# Side-chain swaps in an antibody Fv against a Pedobacter cold shock protein

The surface covered by the binder ran across several strands and neighbouring loops of a CspA-family cold shock protein from Pedobacter, combining nonpolar patches with charged and amide side chains. The binder was an antibody Fv, numbered sequentially along each of its heavy and light chains. Every structure and outcome here came from computational prediction, and none was measured.

Target sequence: MKRIGKIINLNYALGIGEISDRNDQEIFFDIADISGVAEPNCTVQFEIEMKLQGLRAIKVIPIDSSN

Starting Fv sequences: VH: QVQLVQSGAEVKKPGASVKVSCKASGYNFLNLIIHWVRQAPGQRLEWMGDIVIVVGETGYNQKFKGRVTITRDTSASTAYMELSSLRSEDTAVYYCARLVNNDNTSWGQGTLVTVSS VL: DIVMTQSPLSLPVTPGEPASISCRSRQSLLFGGGYTFLAWYLQKPGQSPQLLIYKASNRASGVPDRFSGSGSGTDFTLKISRVEAEDVGVYYCFQSVKWRRTFGGGTKLEIK

The two are predicted to dock like this:
Amino acid sequence: MKRIGKIINLNYALGIGEISDRNDQEIFFDIADISGVAEPNCTVQFEIEMKLQGLRAIKVIPIDSSN
Amino acid sequence: QVQLVQSGAEVKKPGASVKVSCKASGYNFLNLIIHWVRQAPGQRLEWMGDIVIVVGETGYNQKFKGRVTITRDTSASTAYMELSSLRSEDTAVYYCARLVNNDNTSWGQGTLVTVSS
Amino acid sequence: DIVMTQSPLSLPVTPGEPASISCRSRQSLLFGGGYTFLAWYLQKPGQSPQLLIYKASNRASGVPDRFSGSGSGTDFTLKISRVEAEDVGVYYCFQSVKWRRTFGGGTKLEIK
């Protein structure tokens, strides 16, 4: 199930990013799970997976973020 | 560079609907987010909504109270904006645009929609 | 919606003189990582809007260096160091912090 959100934080020291959707629902992701170039405010598509630490975004793909 | 080319001017009566097309070229259409913005004569630019092309997900400005429907045809590399239940105050130029946070922002040429009785 | 307020609404300027346009947002446009997603557009008579400044202070390609953007948080300024006849049009500020984008009310720059 593909979902759309916006990257609202990238913490490279911890390797963790955060996505907010159109309803301001937030989910964390591992920066290593990003395909392509990511920056704050970038729109992404992603999937949700339940992990031991809770819900996480996976298969994070930037949309309209590069030429 | 993405190029956005819109359909021609329309004249409509109150209560009718209008559907404006926006054909994209010069970039991967599936990787676009297409925004719709209008401008009534002498008035400010007003954001109407957008569509994330790859999945077809839309977001709308509540001001239009569900009168706006944004769609796309990926095989035609074209986005559409339909505005229903037209009123005289809907007379405006309607733009499609790629609104990114860098130089790659691009606007269509605009489509004049005139609503008159 | 983030309300964007511009001043002045009309700005008559003598060619060669500076111009300054103000934009104020009701909410901070500062985003994670220190970015500010505030843009300035110029709409020349009869044309589509053209990007001048993005991320508060970055000039778009082809924009003369007499244009500069500044500001932070909620208060932003577009300056033109020396107005030329080709600068006539309406200037809009624009925020893309929220999904629902909003424009300022516009500032019409005219040659007097």

At the start, the heavy chain lay against the target's Ile4, Arg22, Thr43, Ile63 and Asp64. The light chain covered target Ile4 through Ile8, Pro40 and Asn41, and also reached Arg22 and Thr43. Each variant was built on and compared with the running best, initially the starting design.

## Leucine in place of light Phe37

The variant with leucine in place of light Phe37 was predicted to lose much strength against the running best, and was dropped. Leucine rested against target Asn41, as the ring had. Elsewhere, light Ser96 lost its backbone hydrogen bond to Asn41, while light Trp99 gained a bond to the target's Asp21 backbone. Fit around Asn41 may have suffered, but these changes did not readily explain so large a decline.

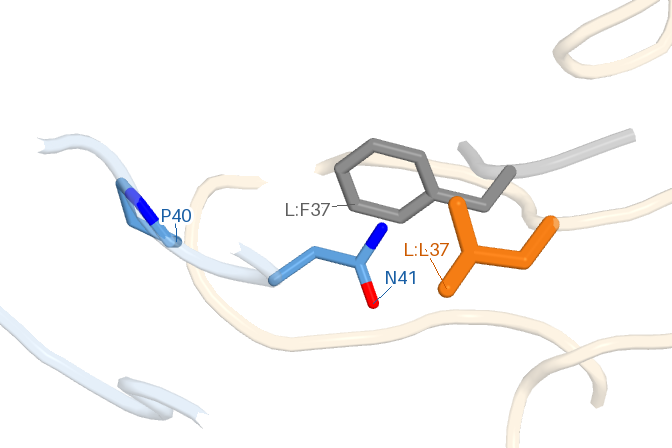
Leucine in place of light Phe37 near target Pro40 and Asn41, with the old side chain gray, the new one orange and target residues blue. Here and below, any dashes link polar atoms that lie close in one sampled model; the text follows the consensus of the predictions, so the two can differ.

## Tryptophan in place of heavy Asp50

The predicted effect of tryptophan in place of heavy Asp50 was reduced target engagement, and the swap was discarded. Aspartate had formed a salt bridge with target Arg22, which the indole merely lay against. Heavy Ile33 also lost its backbone hydrogen bond to target Asp64. A bulky neutral ring was probably a poor substitute for a complementary charge.

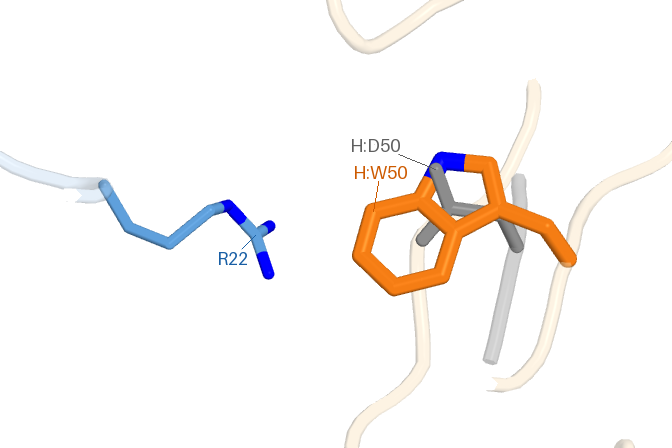
Tryptophan in place of heavy Asp50, beside target Arg22.

## Alanine in place of heavy Gly59 and aspartate in place of light Trp99

With alanine in place of heavy Gly59 and aspartate in place of light Trp99, the Fv was expected to bind far worse, and neither swap was kept. Tryptophan had spread across target Ile4, Gly5, Lys6, Arg22 and Thr43, whereas aspartate offered only a salt bridge to Lys6. Alanine, like glycine, just grazed Arg22, and heavy Val100 gained contact with target Asp64. Losing the broad indole surface was a plausible cause, although the swaps were not tested separately.

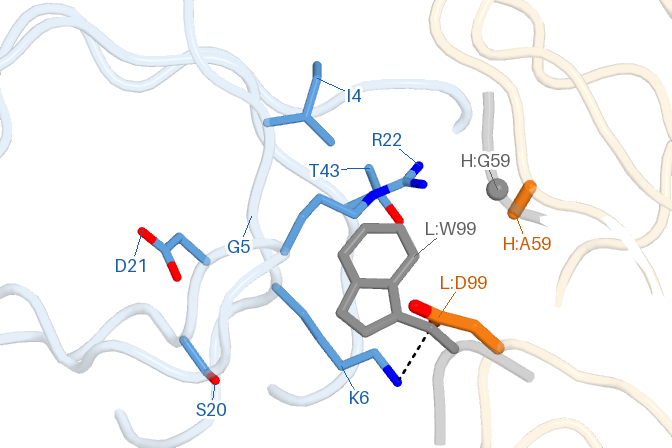
Aspartate in place of light Trp99 and alanine in place of heavy Gly59, with target Ile4, Gly5, Lys6, Arg22 and Thr43.

## Serine in place of light Gly32

The modelled interaction gained strength with serine in place of light Gly32, and this variant became the running best. Glycine had only brushed target Ile8 and Pro40. Serine settled against target Asn9 and hydrogen-bonded to it, suggesting that a small hydroxyl group suited this polar edge, at least in this design.

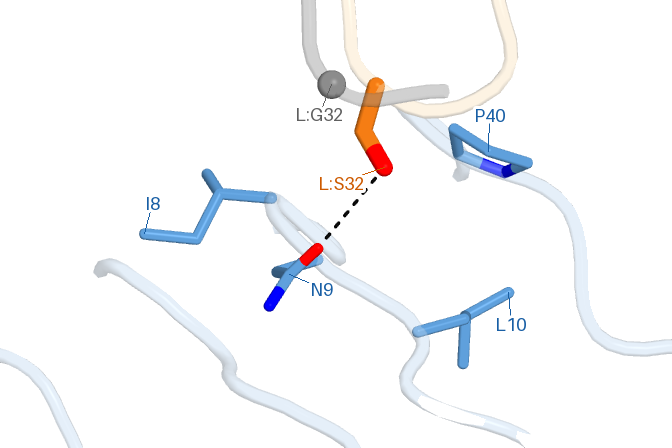
Serine in place of light Gly32, near target Ile8, Asn9, Leu10 and Pro40.

## Isoleucine in place of light Lys55

Isoleucine in place of light Lys55 reduced predicted engagement and was not retained. Neither residue touched the target consistently, and the only loss was the packing of heavy Arg98 against target Asp64. Removing a positive charge in the vicinity of target Glu39 may have mattered, but the contacts gave no direct explanation.

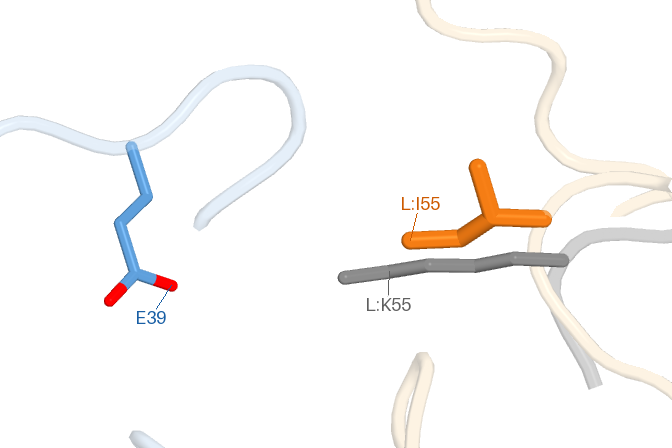
Isoleucine in place of light Lys55, shown with target Glu39.

## Aspartate in place of heavy Glu57 and glycine in place of light Lys98

Given aspartate in place of heavy Glu57 and glycine in place of light Lys98, the Fv was predicted to bind better, and both swaps entered the running best. The shorter acid kept the contact with target Ile4 and the salt bridge to Arg22, and now also packed against that arginine. Light Lys98 had scarcely reached target Lys6, while the glycine made a backbone hydrogen bond to target Asn41.

Light Tyr35 and light Lys55 both engaged target Glu39, by packing and a salt bridge respectively. On the other hand, light Val97 lost its backbone bond to target Lys6, and light Arg101 came close to that like charge. A closer fit at Arg22 or a more flexible light CDR3 could have helped, but neither swap could be credited alone.

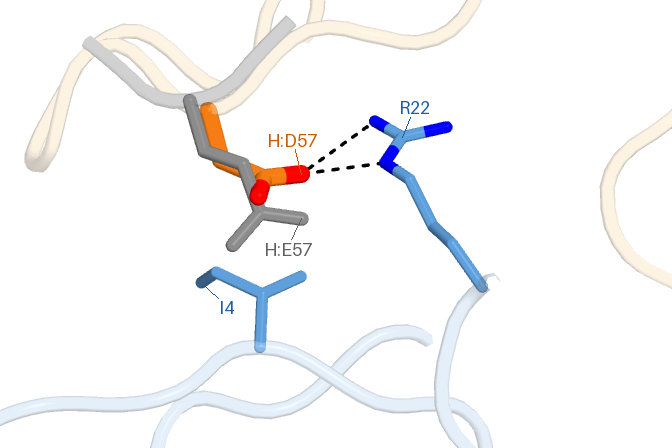
Aspartate in place of heavy Glu57, with target Ile4 and Arg22.

## Arginine in place of heavy Gly59

The variant with arginine in place of heavy Gly59 lost much predicted strength against the running best and was set aside. Where glycine had hardly met target Arg22, arginine pressed against it and bonded to its backbone, bringing positive charges together. Heavy Asp57 lost contact with target Ile4, light Tyr35 left target Glu39, and the backbone bond of light Gly98 moved from target Asn41 to Lys6. Crowding and repulsion probably unsettled the wider interface.

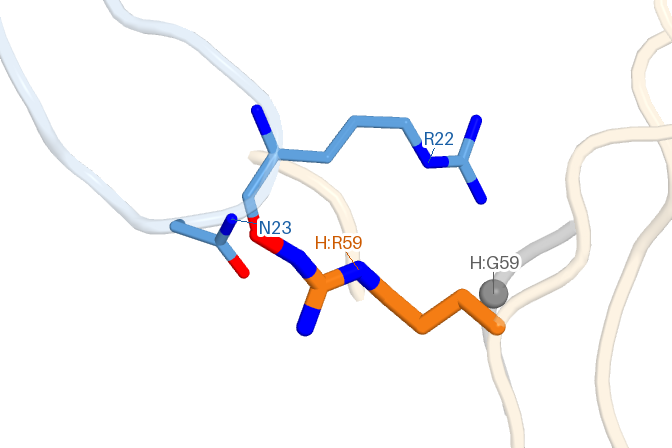
Arginine in place of heavy Gly59, beside target Arg22 and Asn23.

## Glycine in place of light Ser32

With glycine back in place of light Ser32, predicted engagement was comparable to the running best, which kept its serine. The hydrogen bond to target Asn9 and the packing on Pro40 gave way to faint contact with target Ile8 and Pro40. The serine's earlier advantage thus seemed to depend on context, mattering less once heavy Asp57 and light Gly98 were present.

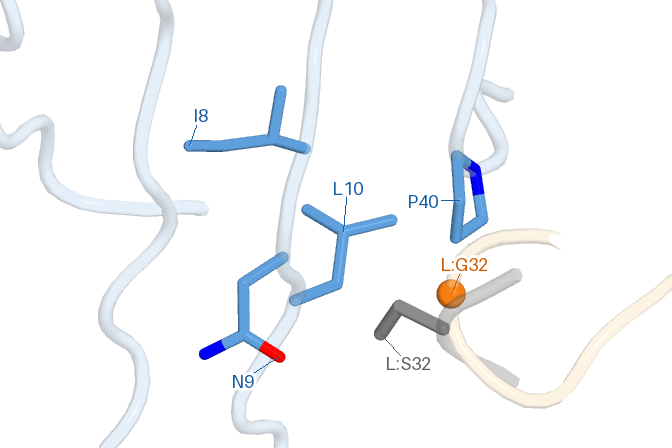
Glycine in place of light Ser32, near target Ile8, Asn9, Leu10 and Pro40.

## Alanine in place of light Tyr35 and glutamine in place of light Phe37

With alanine in place of light Tyr35 and glutamine in place of light Phe37, the Fv was expected to bind about equally well, and the running best stood. Tyrosine had covered target Glu39 and Pro40, while alanine only skimmed Glu39. Light Ser32 lost its contacts with target Asn9 and Pro40, and light Lys55 its salt bridge to Glu39. Glutamine, however, preserved the packing on target Asn41 and added a hydrogen bond to it. That bond, which leucine's side chain could not offer, may have offset the losses.

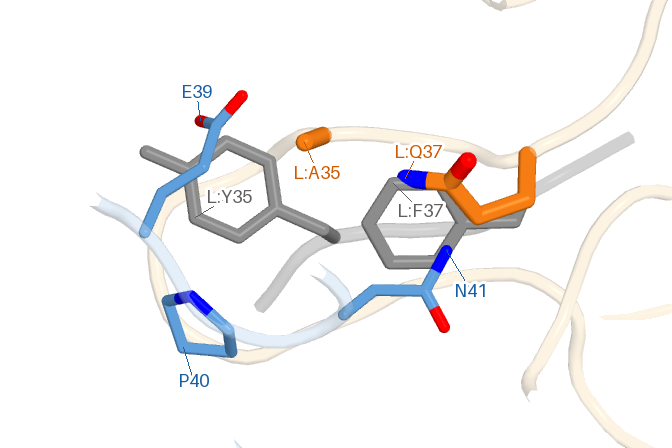
Glutamine in place of light Phe37 and alanine in place of light Tyr35, with target Glu39, Pro40 and Asn41.

## Lysine in place of both heavy Asn31 and heavy Arg98

The computed interaction lost strength with lysine in place of both heavy Asn31 and heavy Arg98, and the pair was dropped. Heavy Asn31 had bonded to the backbone of target Asp64 through both its side chain and its own backbone, but its replacement only grazed target Ile63. Heavy Lys98 made no lasting contact where arginine had packed and paired with Asp64, and heavy Ile33 lost its backbone bond to that residue. The polar network around Asp64 appeared to have come apart.

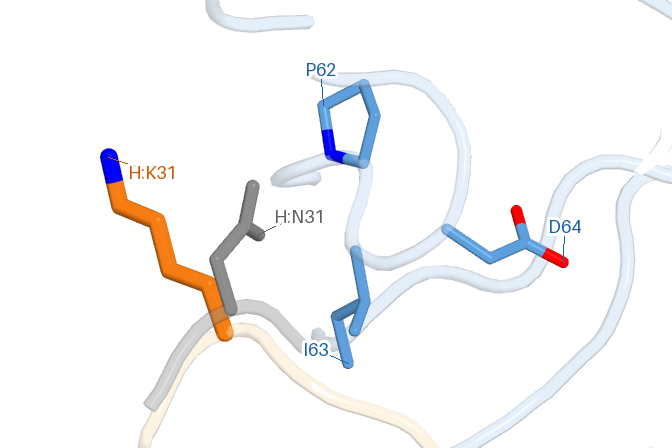
Lysine in place of heavy Asn31, near target Pro62, Ile63 and Asp64.

## Valine in place of heavy Leu32

Valine in place of heavy Leu32 left predicted engagement comparable and was not carried forward. Leucine had been at the fringe of target Ile63 and Asp64, and valine packed against Asp64. The added nonpolar contact with a charged residue apparently contributed little.

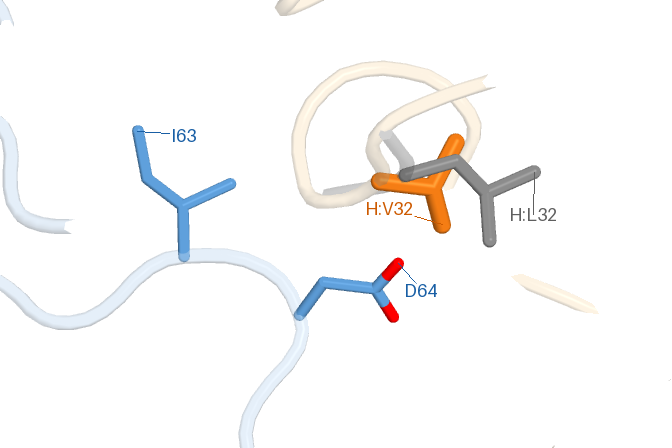
Valine in place of heavy Leu32, with target Ile63 and Asp64.

## Lysine in place of heavy Arg98

With only lysine in place of heavy Arg98, the Fv was predicted to bind about as well as the running best, which retained arginine. Lysine reproduced both the packing and the salt bridge with target Asp64, so either cation seemed adequate. The earlier double variant's decline therefore pointed to replacing heavy Asn31, alone or in combination with this swap.

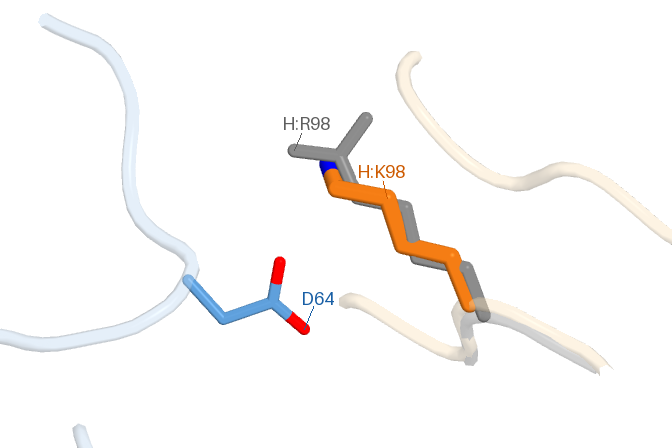
Lysine in place of heavy Arg98, beside target Asp64.

## Glutamate in place of heavy Val55

The variant with glutamate in place of heavy Val55 roughly kept the predicted strength of the running best and did not replace it. Glutamate maintained valine's contact with target Ile4, reached Lys2 and hydrogen-bonded to target Gln45. The cost of drawing a charge partly out of water may have cancelled these additions.

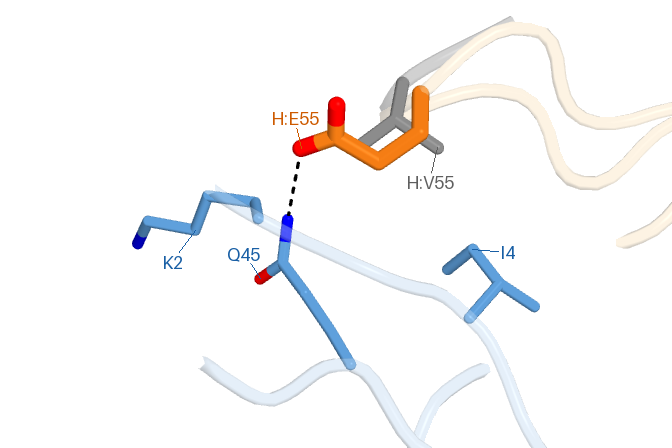
Glutamate in place of heavy Val55, with target Lys2, Ile4 and Gln45.

## Lysine in place of heavy Tyr27 and tyrosine in place of heavy Val54

Lysine in place of heavy Tyr27, together with tyrosine in place of heavy Val54, reduced predicted engagement, and both were discarded. Heavy position 27 exchanged a marginal contact with target Asp64 for an equally marginal one with Asn67. The new tyrosine lay against target Gln45, whereas valine had only skirted Gln45 and Ile63. These contacts neither explained the decline nor showed which swap caused it.

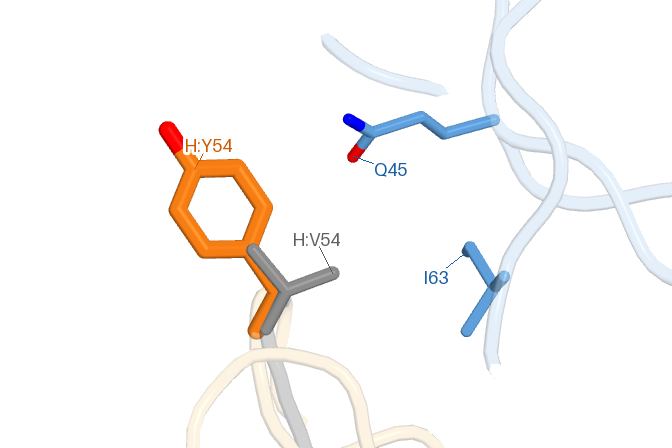
Tyrosine in place of heavy Val54, near target Gln45 and Ile63.

## Glycine in place of heavy Val100

With glycine in place of heavy Val100, the Fv was expected to bind better, and this variant became the running best. Valine had packed against target Asp64, while glycine had no persistent contact of its own. Heavy Tyr27 and heavy Arg98 instead gained hydrogen bonds to the backbone of target Ser66, and heavy Asn101 to that of target Asn41. Removing the branched side chain probably gave heavy CDR3 the room or flexibility to seat its neighbours.

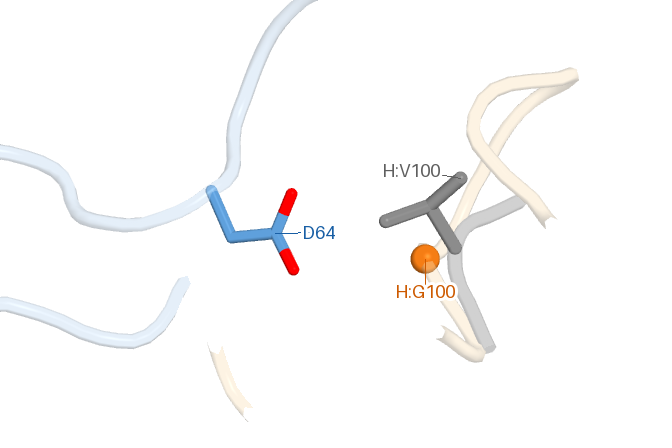
Glycine in place of heavy Val100, near target Asp64.

## The final design

This last variant was the best overall, with a confidently modelled interface and far better predicted binding than the start. It carried heavy Asp57, heavy Gly100, light Ser32 and light Gly98.

Final Fv sequences: VH: QVQLVQSGAEVKKPGASVKVSCKASGYNFLNLIIHWVRQAPGQRLEWMGDIVIVVGDTGYNQKFKGRVTITRDTSASTAYMELSSLRSEDTAVYYCARLGNNDNTSWGQGTLVTVSS VL: DIVMTQSPLSLPVTPGEPASISCRSRQSLLFSGGYTFLAWYLQKPGQSPQLLIYKASNRASGVPDRFSGSGSGTDFTLKISRVEAEDVGVYYCFQSVGWRRTFGGGTKLEIK

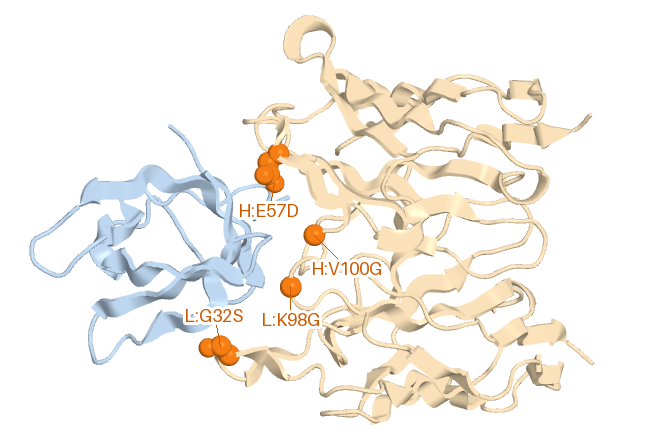
The whole final complex, with the target pale blue, the binder pale orange and side chains differing from the start as orange spheres.

## What the predictions favored against this target

Around target Arg22, the predictions favored acids at heavy 50 and 57 and glycine at heavy 59. At target Asp64, they favored hydrogen bonds from heavy Asn31 and the heavy Ile33 backbone, with arginine or lysine at heavy 98. Nonpolar cover of target Ile4 and Ile63 came from heavy Ile33, Val52 and Val55, while light Trp99 spanned the strand from Ile4 to Lys6.

Target Asn41 was met by phenylalanine at light 37, or by glutamine in a paired swap, and by bonds from both CDR3 loops. Glycine was favored at heavy 100 and, together with heavy Asp57, at light 98. Serine at light 32 helped in one context and was dispensable in another.

The predictions argued against added bulk or positive charge beside target Arg22, leucine at light 37 and isoleucine at light 55. Paired swaps also suggested caution in replacing light Trp99 or heavy Asn31, or in changing heavy Tyr27 and Val54 together. Extra contacts at the rim did not reliably improve predicted binding.